# Side chains at the interface of a nanobody and a bacterial aspartyl protease

The starting design was a nanobody (VHH) directed against a bacterial aspartyl protease.

Target sequence: MGLTFVSITISNPADPDKKTTVDCLIDSGAVYSVIPKRILNNLKIKPEETRQFTLANGEKMKRAVGIARFQMNGKKGGTPVVFGEKKDSDLLGATALEAMGMTFNPLTRELLPLLMIIG

Starting binder: EVQLVESGGGVVQPGGSLRLSCAASGFTSSNYIDYWYRQAAGIERELIATISSDGSTVYVDSVKGRFTISRDNSENTMYLQMNSLRAEDTGLYYCARRLSSDLGYNYWGQGTLVTVSS

Predicted complex (target, then binder):
Amino acid sequence: MGLTFVSITISNPADPDKKTTVDCLIDSGAVYSVIPKRILNNLKIKPEETRQFTLANGEKMKRAVGIARFQMNGKKGGTPVVFGEKKDSDLLGATALEAMGMTFNPLTRELLPLLMIIG
Amino acid sequence: EVQLVESGGGVVQPGGSLRLSCAASGFTSSNYIDYWYRQAAGIERELIATISSDGSTVYVDSVKGRFTISRDNSENTMYLQMNSLRAEDTGLYYCARRLSSDLGYNYWGQGTLVTVSS
């Protein structure tokens, strides 16, 4: 099993019938998913805030953040999404996985149902 | 200033081998993920291999068993050993480094060309 790219369907929660499929790298180490801003704008997903990110070298960058509906393998959920710039990788992050009721095991590279935190 | 420089590309026959290098400089963080990407003509860049700062590696299925990513931390250089090369491996090979953050931002090298042809 190699690197895990998945096809994820993105839609605007306000108009879920308009959909776009994006190939993303699964990255459970990232909090938010990163989707090209061109795609999010085409879906009419509005930026809700601008968030500053500090890279490990101290460099600071700003990105818009909005809300998108993610679907994969019959599972779906709404979650914050970063409007990706050209140098950004397309990422499926931890909040999107959890919103869809899933988790990613990086050792086996499997997507699994999210276990109950209590159980 | 941060910099990634690839080297080692060239022309090789099918079945041959090449070793690519990626020298990193100017980075102050020890918490990062390094990548090799490749881009064939008319196709978007594709991620082919990763190595995290703890040495964990992941490969896409199309290169698994043929390519090996490695890193020499004392030289701040990562490598891609490419064996059993095929015509479909032809393309521009980029190294990239992602620093620890919630952002998917990569620093990119300028690429080194690999041509597999008879």
């Amino acid at each position: 099993m190699g690197l895990t790219f998945v096809s994820i369907t993105i839609s605007n929660p306000a108009d879920p019938d308009k959909k776009t499929t994006v190939d993303c790298l699964i990255d459970s180490g990232a909090v938010y998913s990163v989707i090209p801003k061109r795609i999010l704008n085409n879906l009419k997903i509005k930026p809700e805030e601008t968030r500053q990110f500090t890279l490990a070298n101290g460099e600071k960058m700003k990105r818009a953040v909005g809300i998108a509906r993610f679907q994969m393998n019959g599972k779906k959920g709404g979650t914050p999404v970063v409007f990706g710039e050209k140098k950004d990788s397309d990422l499926l992050g931890a909040t999107a996985l959890e919103a869809m009721g899933m988790t990613f095991n990086p050792l086996t590279r499997e997507l699994l149902p999210l276990l109950m935190i209590i159980g | 200033e941060v910099q990634l420089v690839e080297s080692g590309g060239g022309v090789v026959q099918p079945g041959g081998s090449l070793r690519l290098s990626c020298a990193a400089s100017g980075f102050t963080s020890s918490n990062y993920i390094d990548y090799w990407y490749r881009q064939a003509a008319g196709i978007e860049r594709e991620l082919i291999a990763t190595i995290s700062s703890d040495g964990s590696t992941v490969y896409v299925d199309s290169v698994k068993g043929r390519f090996t990513i490695s890193r020499d931390n004392s030289e701040n250089t990562m490598y891609l050993q490419m064996n059993s090369l095929r015509a479909e491996d032809t393309g521009l090979y980029y190294c990239a480094r992602r620093l620890s953050s919630d952002l998917g931002y990569n620093y990119w090298g300028q690429g080194t060309l690999v041509t597999v042809s008879s």

All structures and binding changes came from computation, and none was measured in the lab. Residues were numbered sequentially along each chain, not by an antibody scheme.

The binder's CDR3 loop lay across a hydrophobic patch formed by target Phe53, Leu55 and Met61, and hydrogen-bonded to the target loop carrying Lys87 and Ser89. Binder Arg98 formed a salt bridge with target Asp27. Elsewhere, CDR2 and the framework rested on the target strand bearing Leu3 and Phe5, while CDR1 met target Leu25.

## 1. Position 105

The first mutant changed tyrosine 105 to phenylalanine in CDR3. The tyrosine had packed against target Leu55, Met61 and Lys87. This form was predicted to grip the target far more tightly and became the parent sequence, the basis for further substitutions.

Phe105 kept target Leu55 and Met61 but left Lys87, and binder Asp102 gained a hydrogen bond to the backbone of target Ala56. A ring without a polar hydroxyl probably suited the hydrophobic patch better.

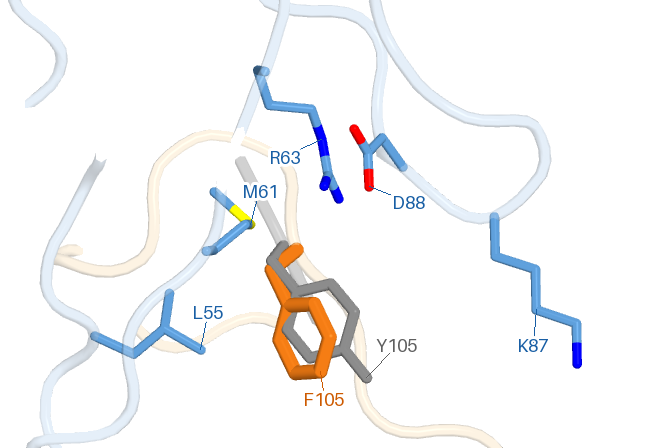
Tyrosine 105 (gray) to phenylalanine (orange), with target Leu55, Met61, Arg63, Lys87 and Asp88 in blue. The close-ups each come from a single predicted structure, whose polar contacts are dashed; some don't hold up in repeat predictions, and the text doesn't count them.

## 2. Positions 31 and 102

This mutant combined asparagine 31 to glutamine with aspartate 102 to alanine. In CDR1, Asn31 had only grazed target Met1, whereas Asp102 in CDR3 had touched target Leu55 and bonded to the Ala56 backbone. Against the parent sequence, predicted binding was judged far worse.

No reliable pose emerged. Alanine's inability to make that hydrogen bond was a plausible cause, though neither substitution was isolated.

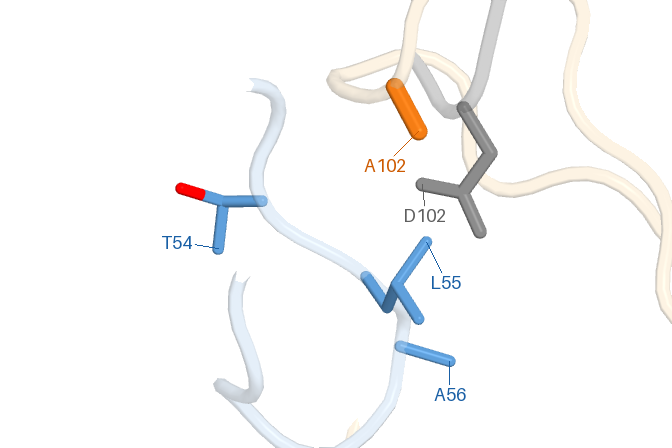
Aspartate 102 to alanine, beside target Thr54, Leu55 and Ala56.

## 3. Position 106

Changing asparagine 106 to arginine replaced a CDR3 residue that hydrogen-bonded to target Ser89 and the Lys87 backbone. The modelled association was much weaker than in the parent sequence.

The binder could not be placed with confidence. Arginine may have been too long, or its positive charge unwelcome beside target Lys87.

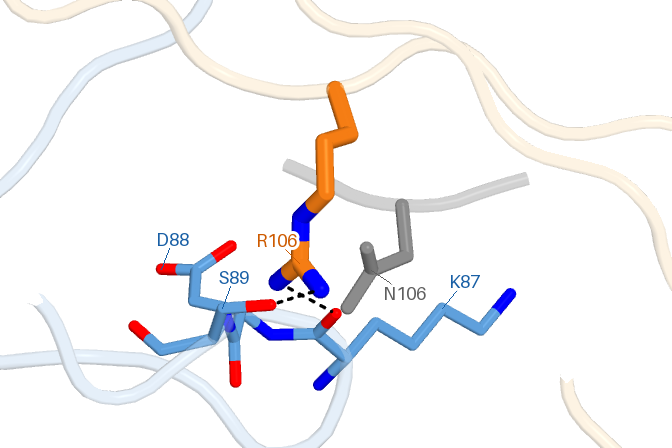
Asparagine 106 to arginine, near target Lys87, Asp88 and Ser89.

## 4. Positions 56 and 98

Serine 56 to asparagine came with arginine 98 to glutamine. Ser56 in CDR2 had brushed target Met1, Leu3 and Arg109, while Arg98 had paired with target Asp27 and leaned on Leu91. In silico, affinity declined steeply.

The pose was uncertain. Neutral glutamine could not preserve the salt bridge, a likely cost, although the CDR2 substitution may also have contributed.

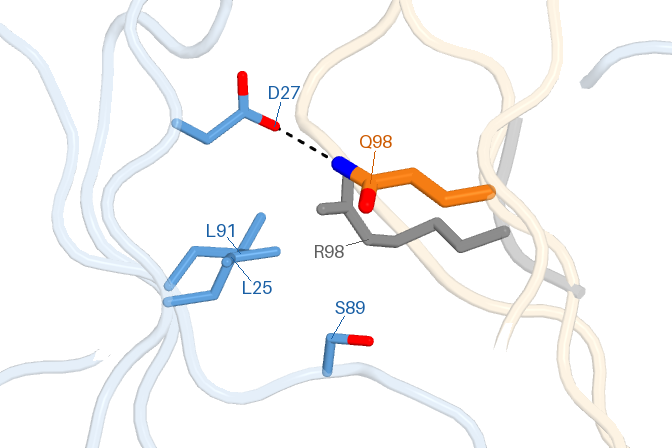
Arginine 98 to glutamine, among target Leu25, Asp27, Ser89 and Leu91.

## 5. Position 102

Aspartate 102 to glycine altered only the residue that met target Leu55 and the Ala56 backbone. The predicted effect was to reduce binding greatly.

No convincing complex resulted. Glycine removed the hydrogen-bonding side chain and may also have loosened the loop.

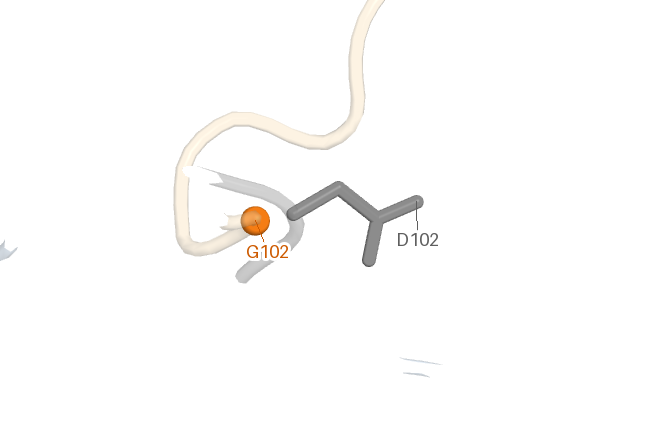
Aspartate 102 to glycine, with the old binder laid onto the new pose.

## 6. Positions 104 and 106

Glycine 104 to leucine was paired with asparagine 106 to threonine. Gly104 had bonded backbone to backbone with target Ser89, and Asn106 had held target Lys87 and Ser89. This form was expected to grip the target far less tightly.

Its placement was unresolved. A side chain at 104 might have obstructed the close approach of the backbones, but threonine's share was unknown.

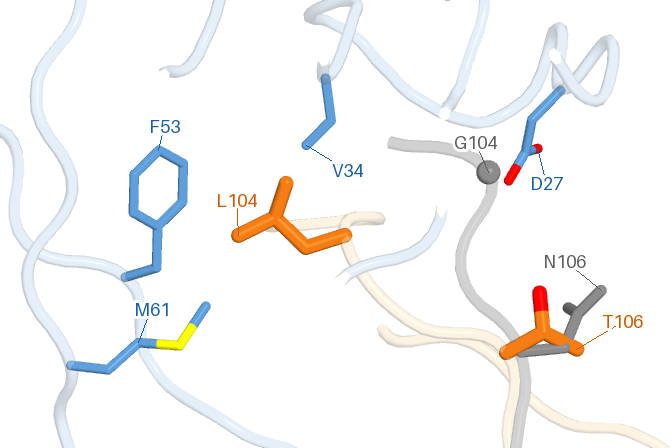
Glycine 104 to leucine and asparagine 106 to threonine, with the old binder overlaid on the new pose near target Asp27, Val34, Phe53 and Met61.

## 7. Positions 103 and 106

Leucine 103 to glycine accompanied asparagine 106 to glycine. Leu103 had nestled against target Val34, Phe53, Met61 and Val82, while Asn106 had bonded to target Lys87 and Ser89. Compared with the parent sequence, computed binding was rated much worse.

No trustworthy contacts could be read. Together, the glycines probably sacrificed packing and made CDR3 too flexible.

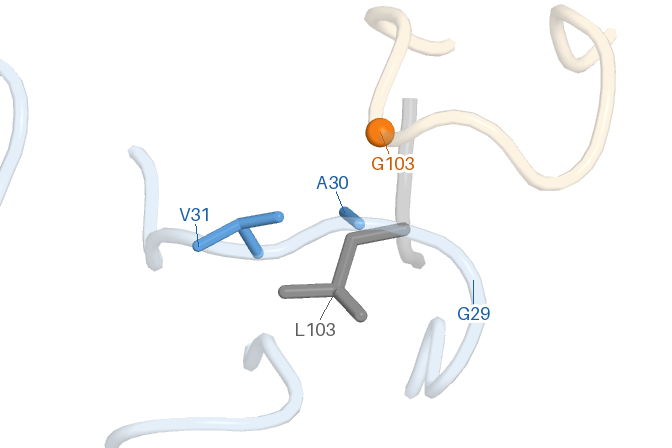
Leucine 103 to glycine, with the old binder overlaid on the new pose near target Gly29, Ala30 and Val31.

## 8. Positions 105 and 107

This mutant returned phenylalanine 105 to tyrosine and changed tyrosine 107 to phenylalanine. Phe105 had covered target Leu55 and Met61, and Tyr107 had hydrogen-bonded to target Asn57. The predicted bond with the target was far weaker.

The model gave no dependable arrangement. One hydroxyl had been added at a hydrophobic site and another removed from a polar one, and either could have hurt.

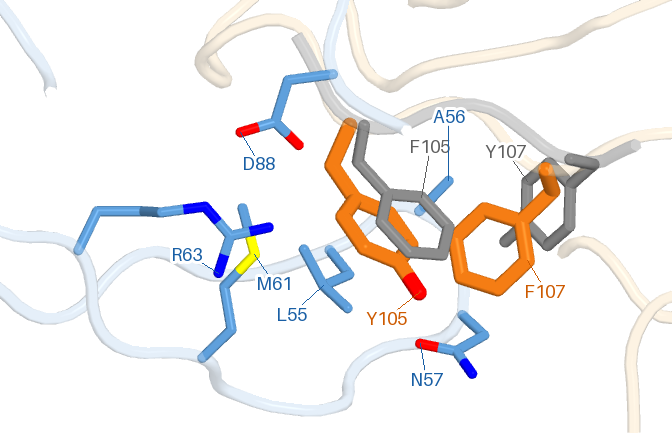
Phenylalanine 105 to tyrosine and tyrosine 107 to phenylalanine, near target Leu55, Asn57 and Met61.

## 9. Positions 99 and 103

Leucine 99 to tyrosine was combined with leucine 103 to proline in CDR3. Leu99 had touched target Ala56, and Leu103 target Val34, Phe53, Met61 and Val82. In silico, affinity improved, and this mutant became the parent sequence.

Tyr99 stayed on target Ala56, Pro103 retained target Phe53 and Met61, and binder Ser52 gained a hydrogen bond to the target's Met1 backbone. Proline may have stiffened the loop in a useful shape, but neither substitution could be credited alone.

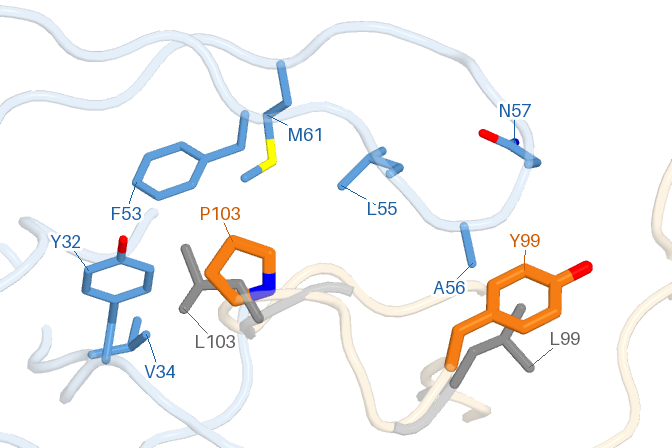
Leucine 99 to tyrosine and leucine 103 to proline, near target Val34, Phe53, Ala56 and Met61.

## 10. Position 106

Asparagine 106 to phenylalanine put a ring in place of the residue bonded to target Lys87 and Ser89. Its computed effect was a large reduction in binding.

The binding geometry remained in doubt. A rigid aromatic group may have been too bulky against this target loop.

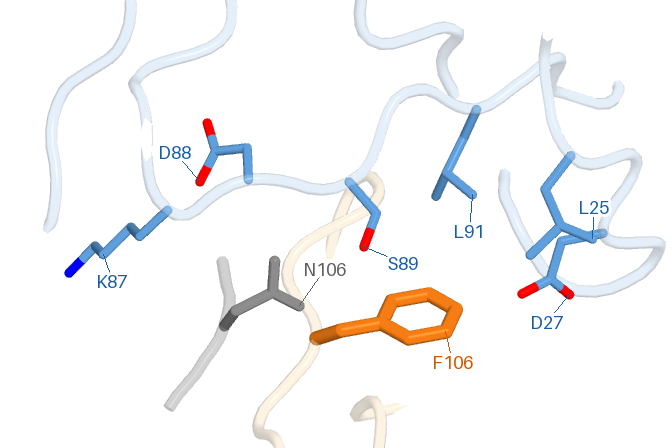
Asparagine 106 to phenylalanine, near target Lys87, Asp88, Ser89 and Leu91.

## 11. Position 102

Aspartate 102 to serine shortened the side chain facing target Leu55 and Ala56. This form was predicted to grip less tightly than the parent sequence.

Ser102 only skimmed target Leu55 and lost the bond to Ala56. New hydrogen bonds elsewhere, including binder Tyr37 to target Ser89, apparently did not compensate. Although polar, serine was probably too short for aspartate's role.

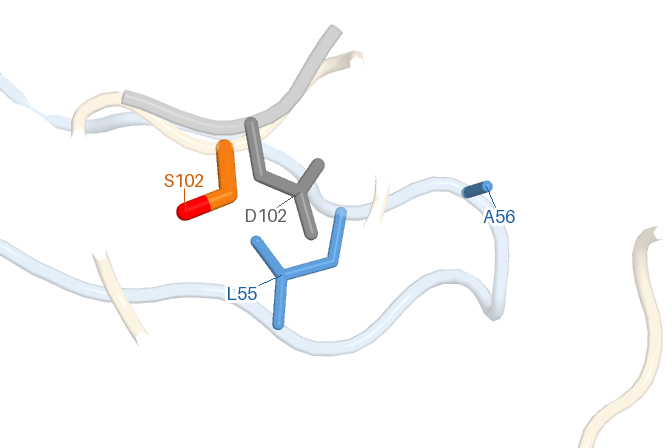
Aspartate 102 to serine, beside target Leu55 and Ala56.

## 12. Positions 100 and 105

Serine 100 to arginine came with phenylalanine 105 to isoleucine. Ser100 had lightly touched target Met1, Asp27, Gly29 and Ala30, and Phe105 had rested on target Leu55 and Met61. Against the parent sequence, modelled binding was judged far worse.

Arg100 formed a salt bridge with target Asp27 and Ile105 kept the ring's partners, but binder Pro103 lost target Met61. These contacts did not readily explain so large a decline.

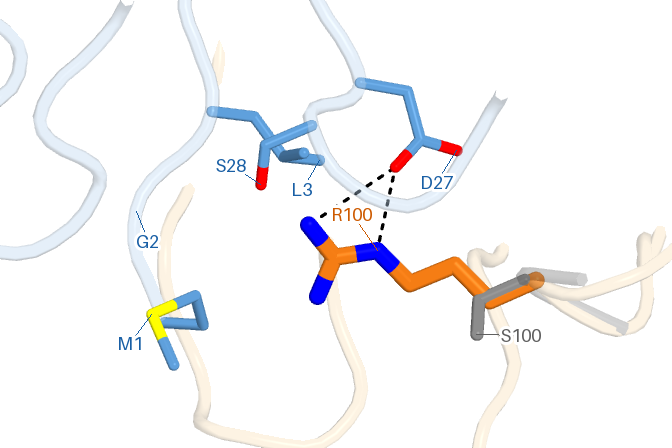
Serine 100 to arginine, near target Met1, Leu3 and Asp27.

## 13. Position 107

Tyrosine 107 to tryptophan enlarged the CDR3 residue that hydrogen-bonded to target Asn57. The predicted association was weaker than in the parent sequence.

Trp107 made only glancing contact with that asparagine, suggesting that the tyrosine hydroxyl mattered more here than extra aromatic surface.

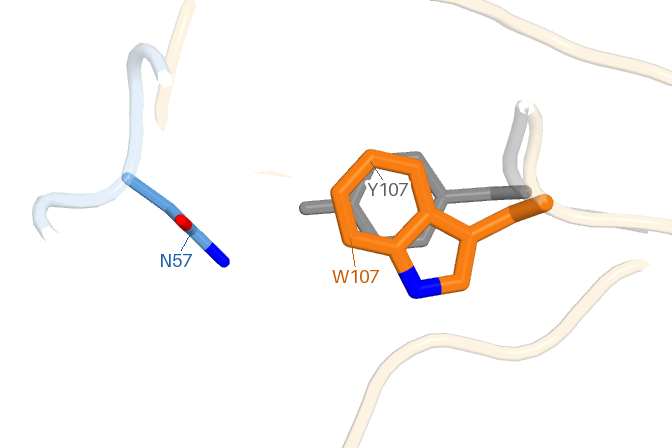
Tyrosine 107 to tryptophan, beside target Asn57.

## 14. Positions 58 and 107

Valine 58 to isoleucine was paired with tyrosine 107 to asparagine. Val58 in CDR2 had lain along target Leu3, Thr4 and Phe5, while Tyr107 had reached target Asn57. In silico, affinity fell sharply.

No pose was well supported. Isoleucine might have crowded the strand, or asparagine fallen short of tyrosine's partner.

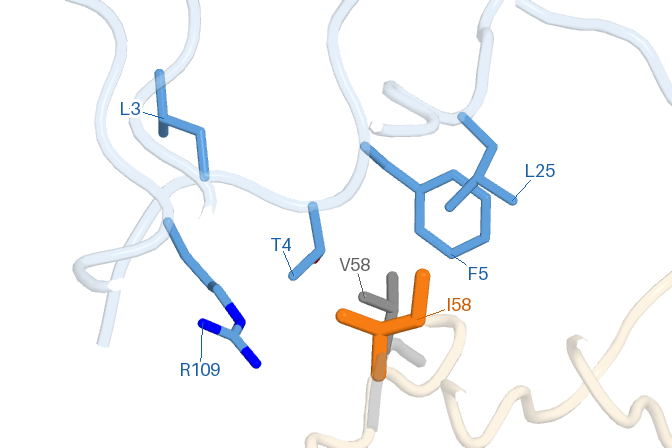
Valine 58 to isoleucine, near target Leu3, Thr4 and Phe5.

## 15. Position 35

Tyrosine 35 to lysine changed a CDR1 residue that packed against target Leu25 and hydrogen-bonded to target Ser89. The expected effect was to reduce binding.

Lys35 preserved the hydrogen bond but lost the leucine contact, so the ring's packing probably contributed in its own right.

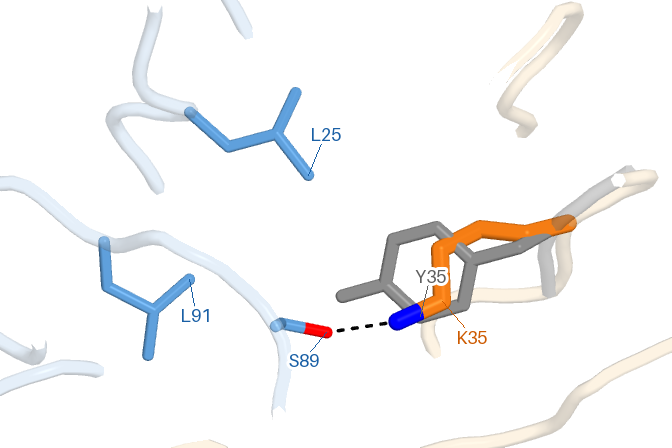
Tyrosine 35 to lysine, among target Leu25, Ser89 and Leu91.

## 16. Position 106

Asparagine 106 to leucine placed a nonpolar residue where the parent sequence hydrogen-bonded to target Lys87 and Ser89. This form was predicted to grip more tightly and was carried forward as the parent sequence.

Leu106 exchanged those bonds for packing against target Asp88 and Ser89, and binder Tyr35 also settled against that serine. Leucine's similarity in size to asparagine suggested that fit mattered more than polarity, consistent with the results for the larger arginine and phenylalanine.

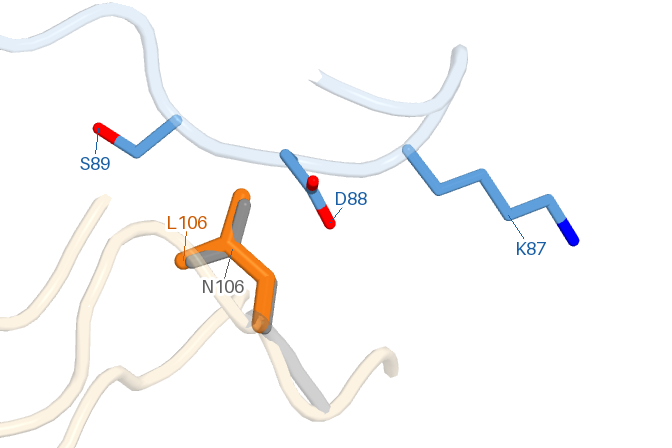
Asparagine 106 to leucine, beside target Lys87, Asp88 and Ser89.

## 17. Position 106

Leucine 106 to tyrosine replaced the side chain resting on target Asp88 and Ser89. Compared with the parent sequence, predicted binding was rated far worse.

The complex could not be modelled reliably. As with phenylalanine, the site seemed to lack room for a ring.

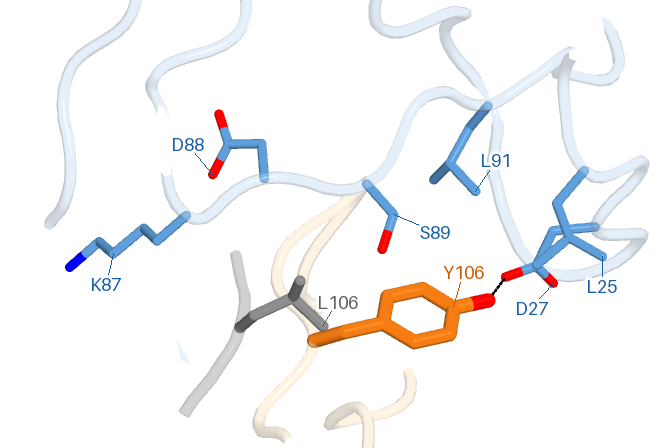
Leucine 106 to tyrosine, near target Lys87, Asp88, Ser89 and Leu91.

## 18. Position 102

Aspartate 102 to leucine put a similarly sized hydrocarbon where the acid had met target Leu55 and Ala56. The computed bond with the target was much weaker.

Leu102 still touched target Leu55 but made no hydrogen bond to Ala56. Binder Tyr107 switched from target Asn57 to the Ala56 backbone, and binder Glu44 lost its salt bridge with target Arg38. Matching size was apparently insufficient without aspartate's polar chemistry.

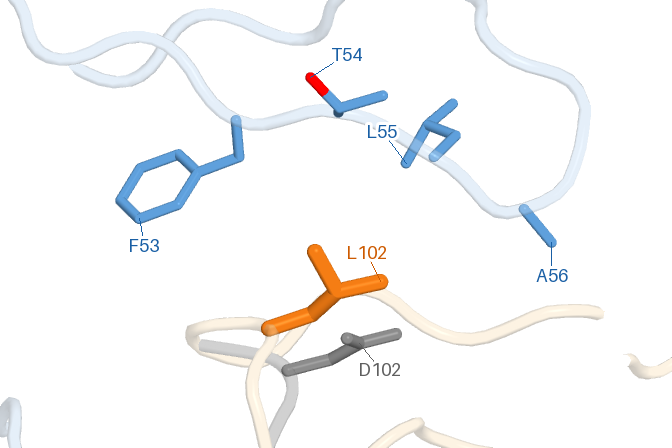
Aspartate 102 to leucine, near target Phe53, Thr54, Leu55 and Ala56.

## 19. Positions 33 and 52

Isoleucine 33 to valine accompanied serine 52 to phenylalanine. Ile33 in CDR1 had touched target Leu3 and Asp27. Ser52 in CDR2 had contacted target Leu3 and hydrogen-bonded to the Met1 backbone. In silico, affinity dropped far below that of the parent sequence.

Val33 had no consistent partner, Phe52 lay against target Leu25 and Arg109, and binder Asp54 lost its hold on target Met1. Together, the substitutions seemed to disrupt the fit around the start of the target chain.

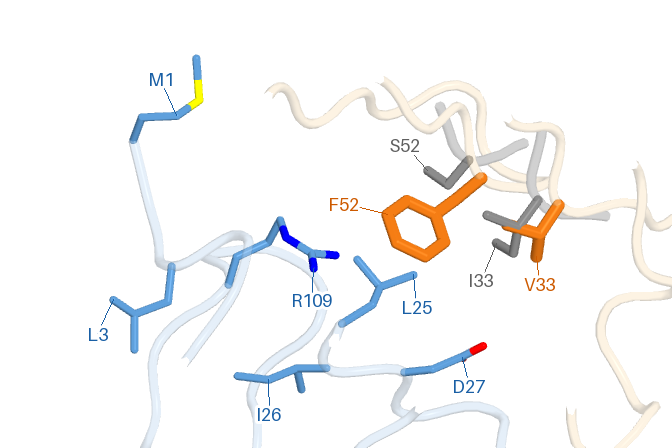
Isoleucine 33 to valine and serine 52 to phenylalanine, near target Met1, Leu3, Leu25, Asp27 and Arg109.

## What the predictions favored

Mutant 16 ranked best overall, with predicted binding far above the start and a confidently modelled interface. It carried leucine 99 to tyrosine, leucine 103 to proline, tyrosine 105 to phenylalanine and asparagine 106 to leucine.

Final binder: EVQLVESGGGVVQPGGSLRLSCAASGFTSSNYIDYWYRQAAGIERELIATISSDGSTVYVDSVKGRFTISRDNSENTMYLQMNSLRAEDTGLYYCARRYSSDPGFLYWGQGTLVTVSS

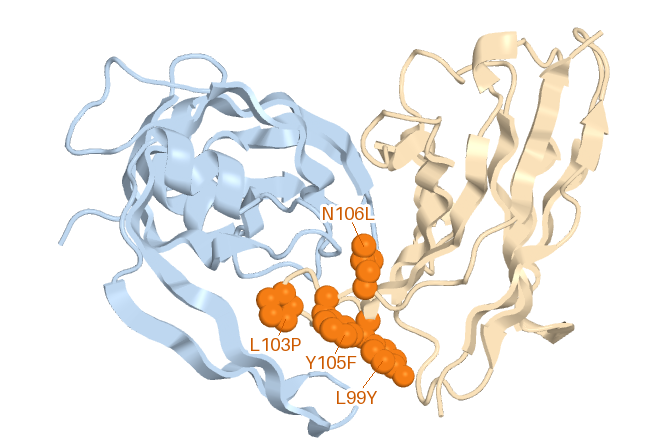
The final complex, with the target pale blue, the binder pale orange and side chains differing from the start as orange spheres.

The predictions favored nonpolar CDR3 side chains over target Phe53, Leu55 and Met61: phenylalanine at 105, and proline at 103, which was tested only alongside Tyr99. Against target Asp88 and Ser89, they preferred a medium-sized aliphatic residue at 106, with binder Gly104 supplying a backbone hydrogen bond.

Around that core, they favored well-placed polar groups: aspartate at 102 for the target's Ala56 backbone, tyrosine at 107 for target Asn57, and tyrosine at 35 for target Leu25 and Ser89. Paired substitutions gave less direct support for arginine at 98 opposite target Asp27, and for binder Ile33, Ser52 and Val58 around target Leu3.

The changes to avoid, by these predictions, were a ring hydroxyl at 105, arginine or aromatics at 106, tryptophan at 107, lysine at 35 and every tested replacement of the binder's Asp102.